The target was a KGK family protein from Pleurocapsales: MNTEANFKQIEHENSNTVVSFDNGATFKISKFMEKLNSFFVQSVLNSLSEQLKQTGLGNPPGYGGTWTKGIKAEILEPKSVEWKKGKIRMRVILEFCPDEPEEMKSDIAQQNGSSLDDIRQTIS

The starting antibody Fv, numbered sequentially along each chain, was: VH: QVQLLQSGAELVRPGSSVKISCKASGYTFDDYYIHWVKQRPGQGLEWIGQISPEFGNAHYNGNFRDKATLTADKSSSTAYMHLSSLTSEDSAVYFCARQNVTDYDEIYWGQGTLVTVSA VL: DIQMTQSPASLSVSVGETVTITCRASENIDDYLIWYQQKQGKSPQLLVYAASKLADGVPSRFSGSGSGTQYSLKINSLQSEDFGSYYCQHLYSLPLTFGAGTKLEIK

Folding the sequences together gives this model.
């Protein structure tokens, strides 16, 4: 099974979905994404212009939130005869790839449902 | 009610340093950049830099990179600017201002701090 | 760095006149432009944001316009309380530079 082909964005708005890692670190996705988005805007995007200047690529527009709202740009696609006007934006997403297809996972979860519900109830 | 209350006027000698404070109240300190701006007597406004209090990172105008250091203390909701190796060119009013990190329509200024560098 | 060229540097005008102040950015700033008013001895006060949107409480005789690299602040029917200094600032990329200012004085 190619697990990278099945990665899907996790719905994080209005979500009580929980992620747990092997080291025991456990997060509500909504809170994790809130911190990640804040860091992306305040630290990563604010520094991007300076990093690109150092590489000699020029000074693209970029000041934190402007990238997440959309910056006017034109693109020239391969084999196109003209530039297309539009906006470019950046955002961060979190994706998940289940080990098993959702239909198979539903059947297994029904057989073990009471145990998993206990675990979900302890995450609060 | 939003308030940025800056420390009082400073009279200092050349070669010394000064630390100006900007105490914030009435809003969530971590959700706003703190900017610092210089204004010499009879002159225009000059952007010094900004700090993100949530993460502690700062970005500077190149003209001030060796002059100013910006810090913030989240527990007291206070931003600081340290000015080093003072000369008469550093005599100015210094303002702090807050700006929302995602929206650009909320800008609020402190009252300013006069720094006078005199032999 | 984006440079803001503000003109004129000063104006001597009478109450009731219409005034236009301009800012030119050295590169496109996509309407990420702020106008401030500053009275003598006071902090700057926000007048216009996003090039054309009036801040809360600002009289409608003020208006901002422009796009790309060229922007203007217009004051219709000048009032005595409008005298002071005016500054533009861009919020498009770091550093966030100001124009040199325009001093508006009574004739």
């Amino acid at each position: 099974m190619n697990t990278e082909a099945n990665f899907k964005q996790i719905e994080h708005e209005n979500s009580n979905t929980v992620v747990s890692f092997d080291n025991g670190a456990t997060f509500k996705i909504s809170k994790f994404m809130e911190k990640l988005n804040s860091f992306f805007v305040q630290s990563v995007l604010n520094s991007l212009s300076e990093q690109l200047k150092q590489t000699g690529l020029g000074n693209p527009p970029g000041y934190g939130g402007t990238w997440t709202k959309g910056i006017k740009a034109e693109i020239l696609e391969p084999k196109s005869v003209e530039w297309k006007k539009g906006k470019i934006r950046m955002r961060v997403i979190l994706e998940f790839c289940p080990d098993e297809p959702e239909e198979m996972k539903s059947d297994i979860a029904q057989q073990n449902g009471s145990s998993l519900d206990d675990i979900r109830q302890t995450i609060s | 009610q939003v308030q940025l209350l800056q420390s009082g006027a400073e009279l200092v000698r050349p070669g010394s340093s000064v630390k100006i404070s900007c105490k914030a109240s009435g809003y969530t300190f971590d959700d706003y950049y703190i900017h610092w701006v210089k204004q010499r007597p009879g002159q225009g406004l000059e952007w010094i830099g900004q700090i993100s209090p949530e993460f502690g990172n700062a970005h500077y105008n190149g003209n001030f990179r060796d002059k100013a250091t910006l810090t913030a203390d989240k527990s007291s909701s206070t931003a600081y600017m340290h000015l080093s190796s003072l000369t008469s060119e550093d005599s100015a009013v210094y303002f702090c201002a807050r700006q929302n990190v995602t929206d650009y329509d909320e800008i609020y200024w402190g009252q300013g701090t006069l720094v006078t560098v005199s032999a | 760095d984006i440079q803001m060229t503000q003109s004129p540097a000063s104006l001597s005008v009478s109450v009731g006149e219409t005034v236009t102040i301009t800012c030119r950015a050295s590169e496109n700033i996509d309407d990420y432009l702020i106008w401030y008013q500053q009275k003598q001895g006071k902090s700057p006060q926000l007048l216009v944001y996003a090039a054309s949107k009036l801040a809360d409480g600002v009289p409608s005789r003020f208006s901002g316009s422009g796009s790309g690299t060229q922007y203007s602040l217009k004051i219709n029917s000048l009032q005595s309380e409008d005298f002071g200094s005016y500054y533009c600032q861009h919020l498009y990329s770091l550093p966030l530079t100001f124009g040199a200012g325009t001093k508006l004085e009574i004739k």

All structures and binding effects described here were predicted by computation, not measured.

Given VH H35F/F55V with VL Y92M, the model expected greatly diminished binding. VH F55 had rested against target K35, S38, F39 and Q42, VH H35 had grazed target Y63, and VL Y92 had met target P61. No reliable complex emerged. Valine may have been too small to replace the ring at VH 55, though any of the substitutions could have contributed.

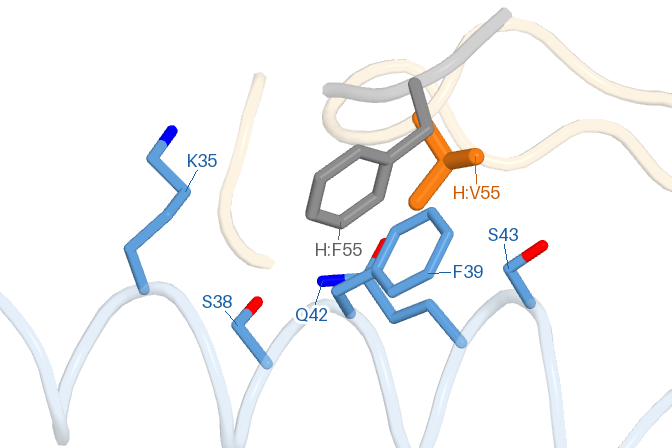
VH F55V, overlaid on the earlier pose, by target K35, S38, F39 and Q42, with the old side chain gray, the new orange and the target blue. Each close-up shows one of several predicted models, with close polar atoms joined by dashes; the text follows the consensus of the predictions, so the two can differ.

In terms of predicted binding, VL D30S/Y92H/L94F was neither a gain nor a loss against the current lead, the starting design. VL H92 reached target N59 and P60 and formed backbone hydrogen bonds with G62 and Y63, while VL F94 added target E50 and K53. VL S30 gave up target K72, and VH hydrogen bonds to target Q42 and S47 disappeared, perhaps cancelling the gains.

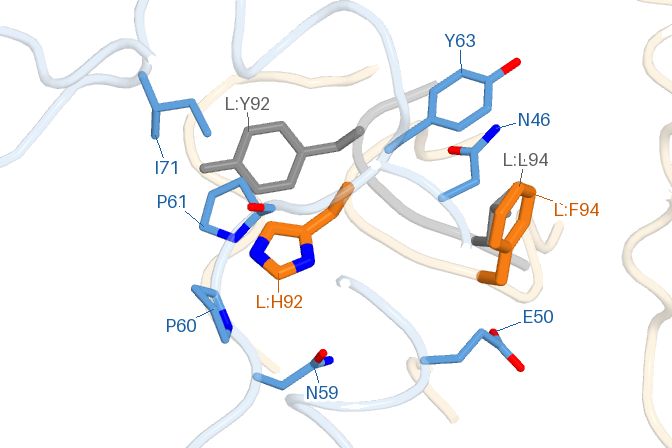
VL Y92H/L94F near target N46, E50, P61 and Y63.

The variant with VH Y33D and VL L94F was dropped, being predicted to bind far worse. VH Y33, in CDR-H1, had lain against target Q42 and Y63 while hydrogen bonding to N46. No placement was trustworthy, but a short, charged aspartate probably could not do both jobs. VL L94F had already appeared in a neutral design, making it the weaker suspect.

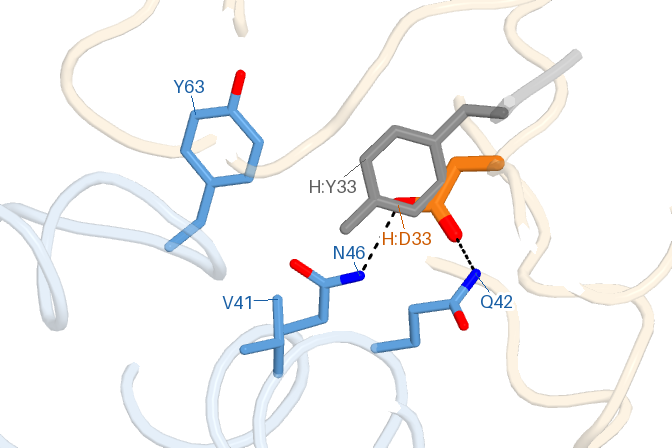
VH Y33D near target Q42, N46 and Y63.

On the matter of VH Q50H with VL S93G, predicted binding suffered. VH Q50 had hydrogen bonded to target Y63, and VL S93 had brushed target G62 and Y63. The binding mode became uncertain, so an altered hydrogen bond could not be distinguished from a more flexible CDR-L3.

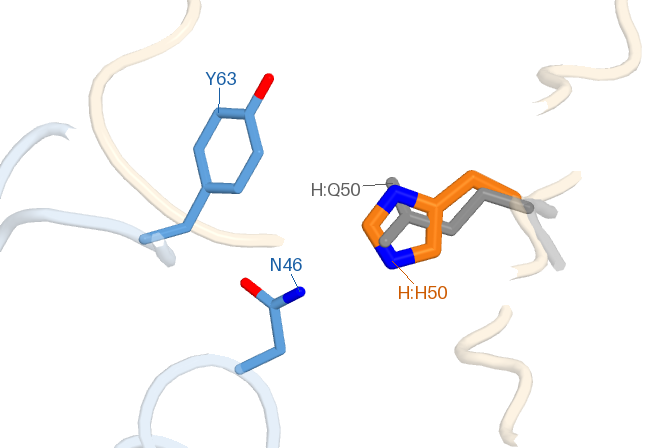
VH Q50H near target N46 and Y63.

For the modelled complex, VH D30E/Y33D with VL Y92G was a strongly affinity-reducing change. VH D30 had only skimmed target Q42, but the other substitutions removed the rings that met target Y63 and P61. Losing both plausibly cost much of the contact surface, although no dependable structure confirmed this.

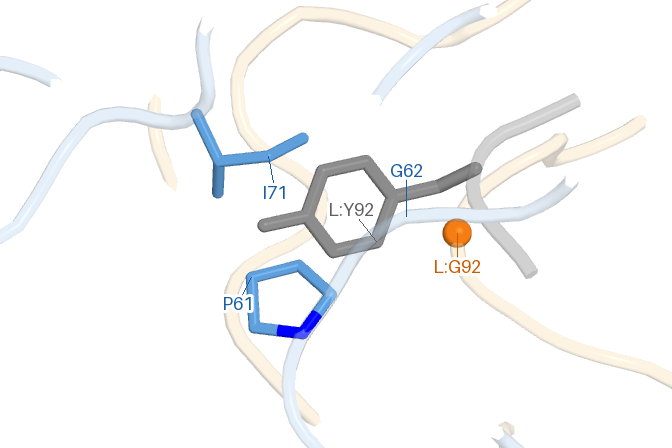
VL Y92G near target P61, G62 and I71.

Given VH Y33D with VL Y32F, binding was expected to be much weaker, and the antibody could not be placed reliably. VL Y32, which had leaned on target T66, lost only its hydroxyl. The more drastic replacement of VH Y33 seemed the likelier cause.

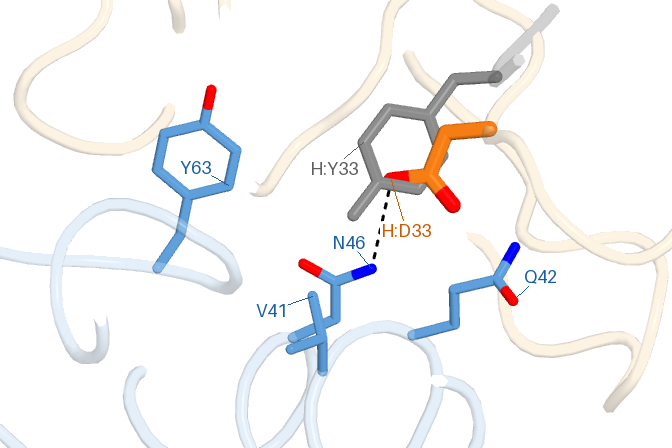
VH Y33D amid target V41, Q42, N46 and Y63.

In terms of predicted binding, VH E54K/N57G was a large step backward. In CDR-H2, E54 had formed a salt bridge with target K35 and hydrogen bonds with S38 and Q42, while VH N57 had bonded to the target Q42 backbone. No credible pose resulted. Lysine would presumably repel target K35, and glycine had no side chain for the backbone bond.

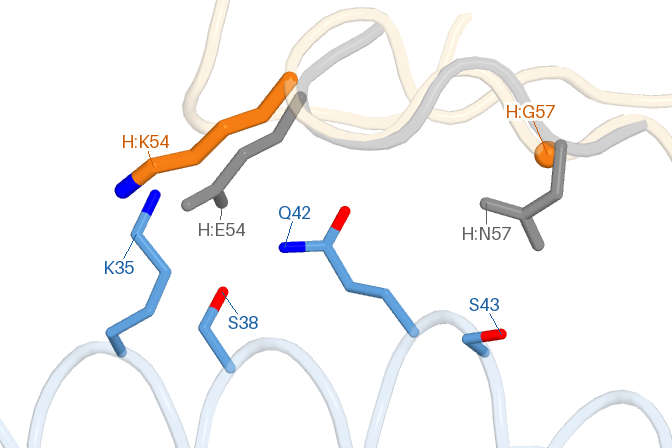
VH E54K/N57G, overlaid on the earlier pose, near target K35, S38, Q42 and S43.

The variant with VH Y33S/Y104F and VL Y32F was dropped for far weaker predicted binding. Serine removed the ring at VH 33 without adding charge. VH Y104, in CDR-H3, had hydrogen bonded to the backbone of target G65 and T66, which a phenylalanine side chain cannot do. With the complex unresolved, either loss was a plausible cause.

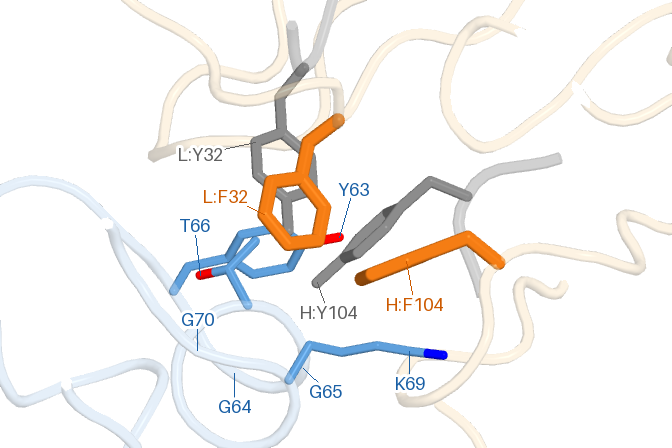
VH Y104F and VL Y32F near target Y63, G65, T66 and K69.

On the matter of VH F55W with VL L94F, predicted binding improved, and this design became the current lead. VH W55 stayed against target S38, F39 and Q42, left K35, and gained a hydrogen bond to S38. VL F94 met target N46 and Y63, as leucine had. Polar contacts elsewhere with target Q42, S47 and K53 were lost. Tryptophan's broad ring and NH donor may have suited this partly polar helix face, but neither substitution was tested alone.

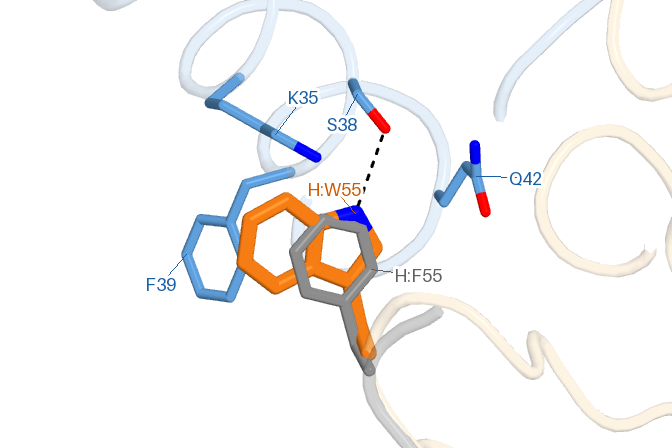
VH F55W against target K35, S38, F39 and Q42.

For the modelled complex, VH D31N/Q50F with VL L96D was an affinity-enhancing change, and all of it was carried into a new lead. VH Q50 had by then only grazed target N46 and Y63, whereas VH F50 sat against Y63. VL D96 kept leucine's contact with that tyrosine and added a hydrogen bond. VH H35 also closed in on it, and VH H59 bonded to target E50. VH 31 made no lasting contact either way, so the gain probably came from surrounding target Y63 with partners for both its ring and its hydroxyl.

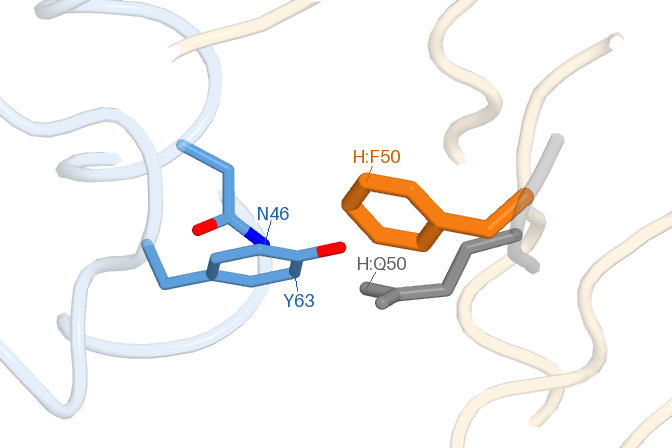
VH Q50F beside target N46 and Y63.

Given VH S52N/Q99E, the model expected sharply diminished binding and found no convincing arrangement. VH S52 had hydrogen bonded to target Q42, and VH Q99 to target Y63. Asparagine may have crowded the serine's site, while glutamate may have put a second negative charge near target Y63, alongside VL D96.

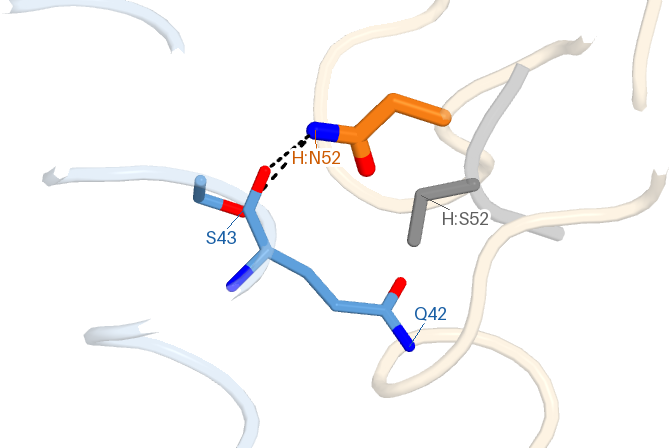
VH S52N near target Q42 and S43.

In terms of predicted binding, VH Y33D/E54Y with VL Y32F fell far behind the current lead. VH D33 bonded to target Q42 but lost N46 and Y63. VH Y54 traded the salt bridge with target K35 for a hydrogen bond and close contact, and VL F32 still met target T66. VH D30 picked up a salt bridge to target K35, but the new contacts apparently did not compensate.

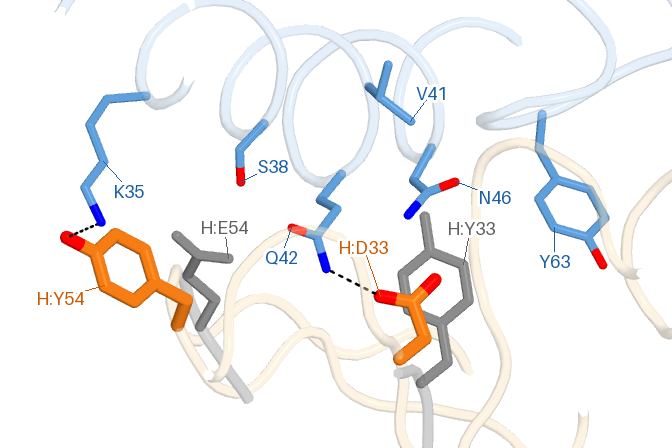
VH Y33D/E54Y near target K35, Q42, N46 and Y63.

The variant with VH F50T and VL L91A was dropped, with much poorer binding predicted. VH T50 no longer reached the target consistently, and VH Y33 and H35 also lost target Y63. VL 91 was marginal both before and after. This suggested that VH F50 helped organize the whole pocket around that tyrosine.

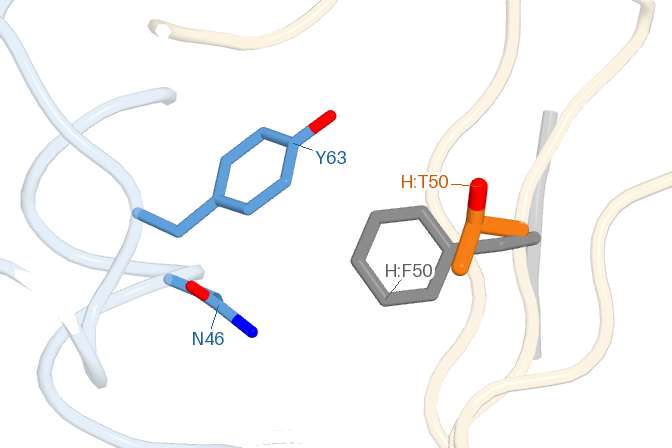
VH F50T near target N46 and Y63.

On the matter of VH N57L with VL Y92I, predicted binding suffered. VL I92 preserved the contact with target P61 and the backbone bond to G62. VH L57 still touched target S43 but could not bond to the Q42 backbone, and VH Q99 lost its bond to target Y63. The missing hydrogen bonds offered the simplest explanation.

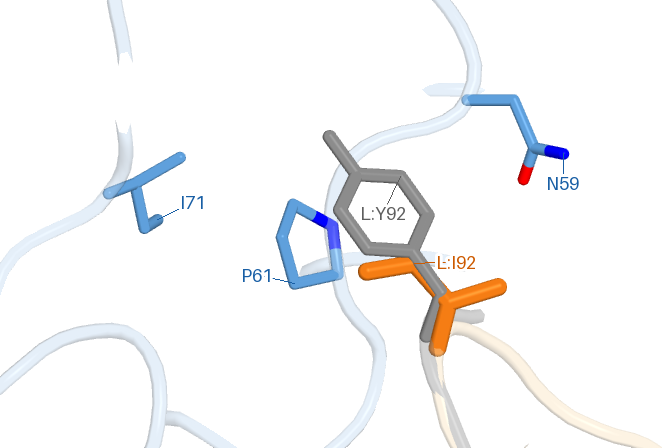
VL Y92I near target N59, P61 and I71.

For the modelled complex, VH Y33F/F50L with VL D96S was a strongly affinity-reducing change. VH F33 kept target Q42 but lost N46 and Y63. VH L50 only skimmed those residues, and VL S96 fell out of regular contact. VH H35 and Q99 also loosened around target Y63, so the pocket appeared to have largely come apart.

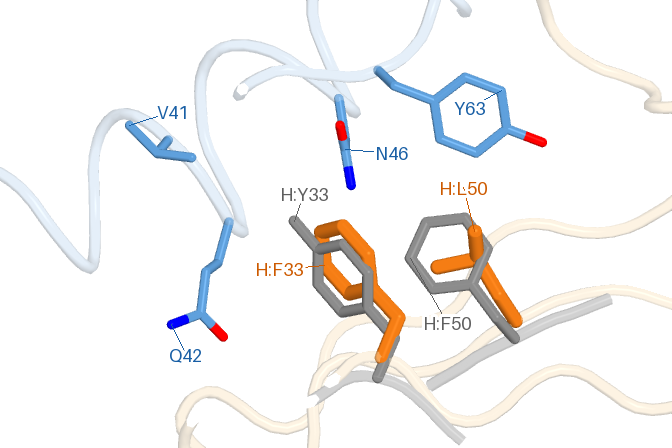
VH Y33F/F50L near target Q42, N46 and Y63.

Given VH S52Q/V101H with VL D96L, binding was expected to be greatly diminished. VH Q52 and VL L96 still touched target Q42 and Y63, respectively, but lost their hydrogen bonds. Yet VH H101 gained bonds to target Q42 and G65, and VH H35 gained one to target Y63. The contacts did not explain so large a drop.

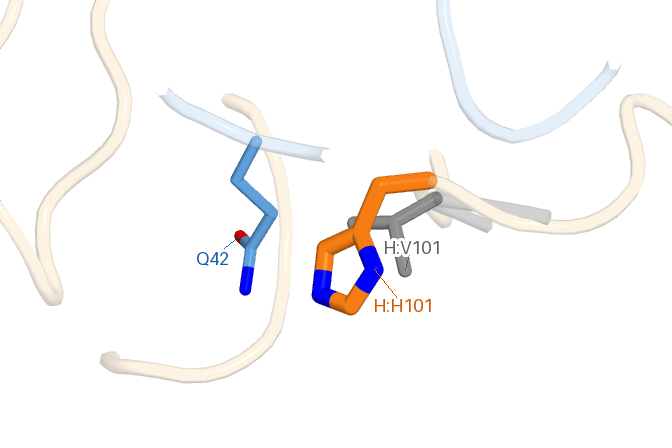
VH V101H beside target Q42.

In terms of predicted binding, VH Y33T/F50Q/W55F was a large step backward. It restored the starting residues at VH 50 and 55 and replaced the tyrosine spanning target Q42, N46 and Y63. No reliable complex was obtained, and both the Y63 pocket and the helix contact had plausibly weakened.

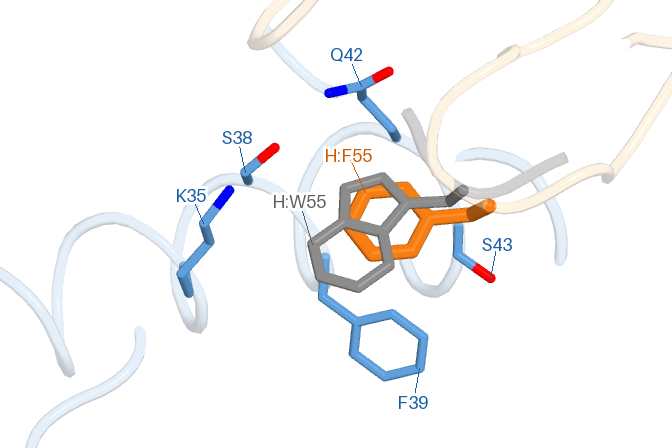
VH W55F near target K35, S38, F39 and Q42.

The best design overall carried VH D31N/Q50F/F55W and VL L94F/L96D. It was predicted to bind far better than the start, with a moderately confident interface: VH: QVQLLQSGAELVRPGSSVKISCKASGYTFDNYYIHWVKQRPGQGLEWIGFISPEWGNAHYNGNFRDKATLTADKSSSTAYMHLSSLTSEDSAVYFCARQNVTDYDEIYWGQGTLVTVSA VL: DIQMTQSPASLSVSVGETVTITCRASENIDDYLIWYQQKQGKSPQLLVYAASKLADGVPSRFSGSGSGTQYSLKINSLQSEDFGSYYCQHLYSFPDTFGAGTKLEIK

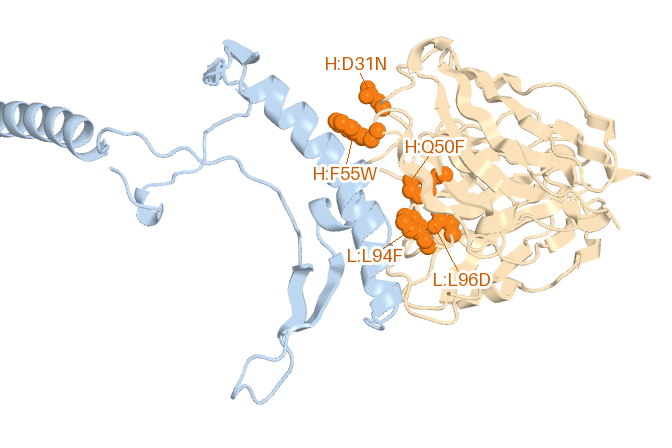
The final complex, with the target pale blue, the binder pale orange and side chains that differ from the start as orange spheres.

The predictions favored, above all, a binder that enclosed target Y63, using rings at VH Y33, VH F50 and VL F94 and hydrogen bonds from VH Q99 and VL D96. Every design that replaced VH Y33, whether with aspartate, serine, threonine or phenylalanine, fared far worse. At VH 50, designs with phenylalanine did best, while those introducing histidine, threonine or leucine lost ground.

Along the target helix from K35 to S43, the predictions favored a large aromatic hydrogen-bond donor at VH 55, an acid at VH 54 facing target K35, a small serine at VH 52 and an asparagine at VH 57, the last two bonding to target Q42. At the edges, VH D103 paired with target K69 and VH Y104 bonded to target T66.

The changes to avoid were shrinking the central rings, placing a positive charge opposite target K35, enlarging VH 52 and removing polar groups that held hydrogen bonds. Because substitutions always came in groups, these preferences remained inferences about individual positions.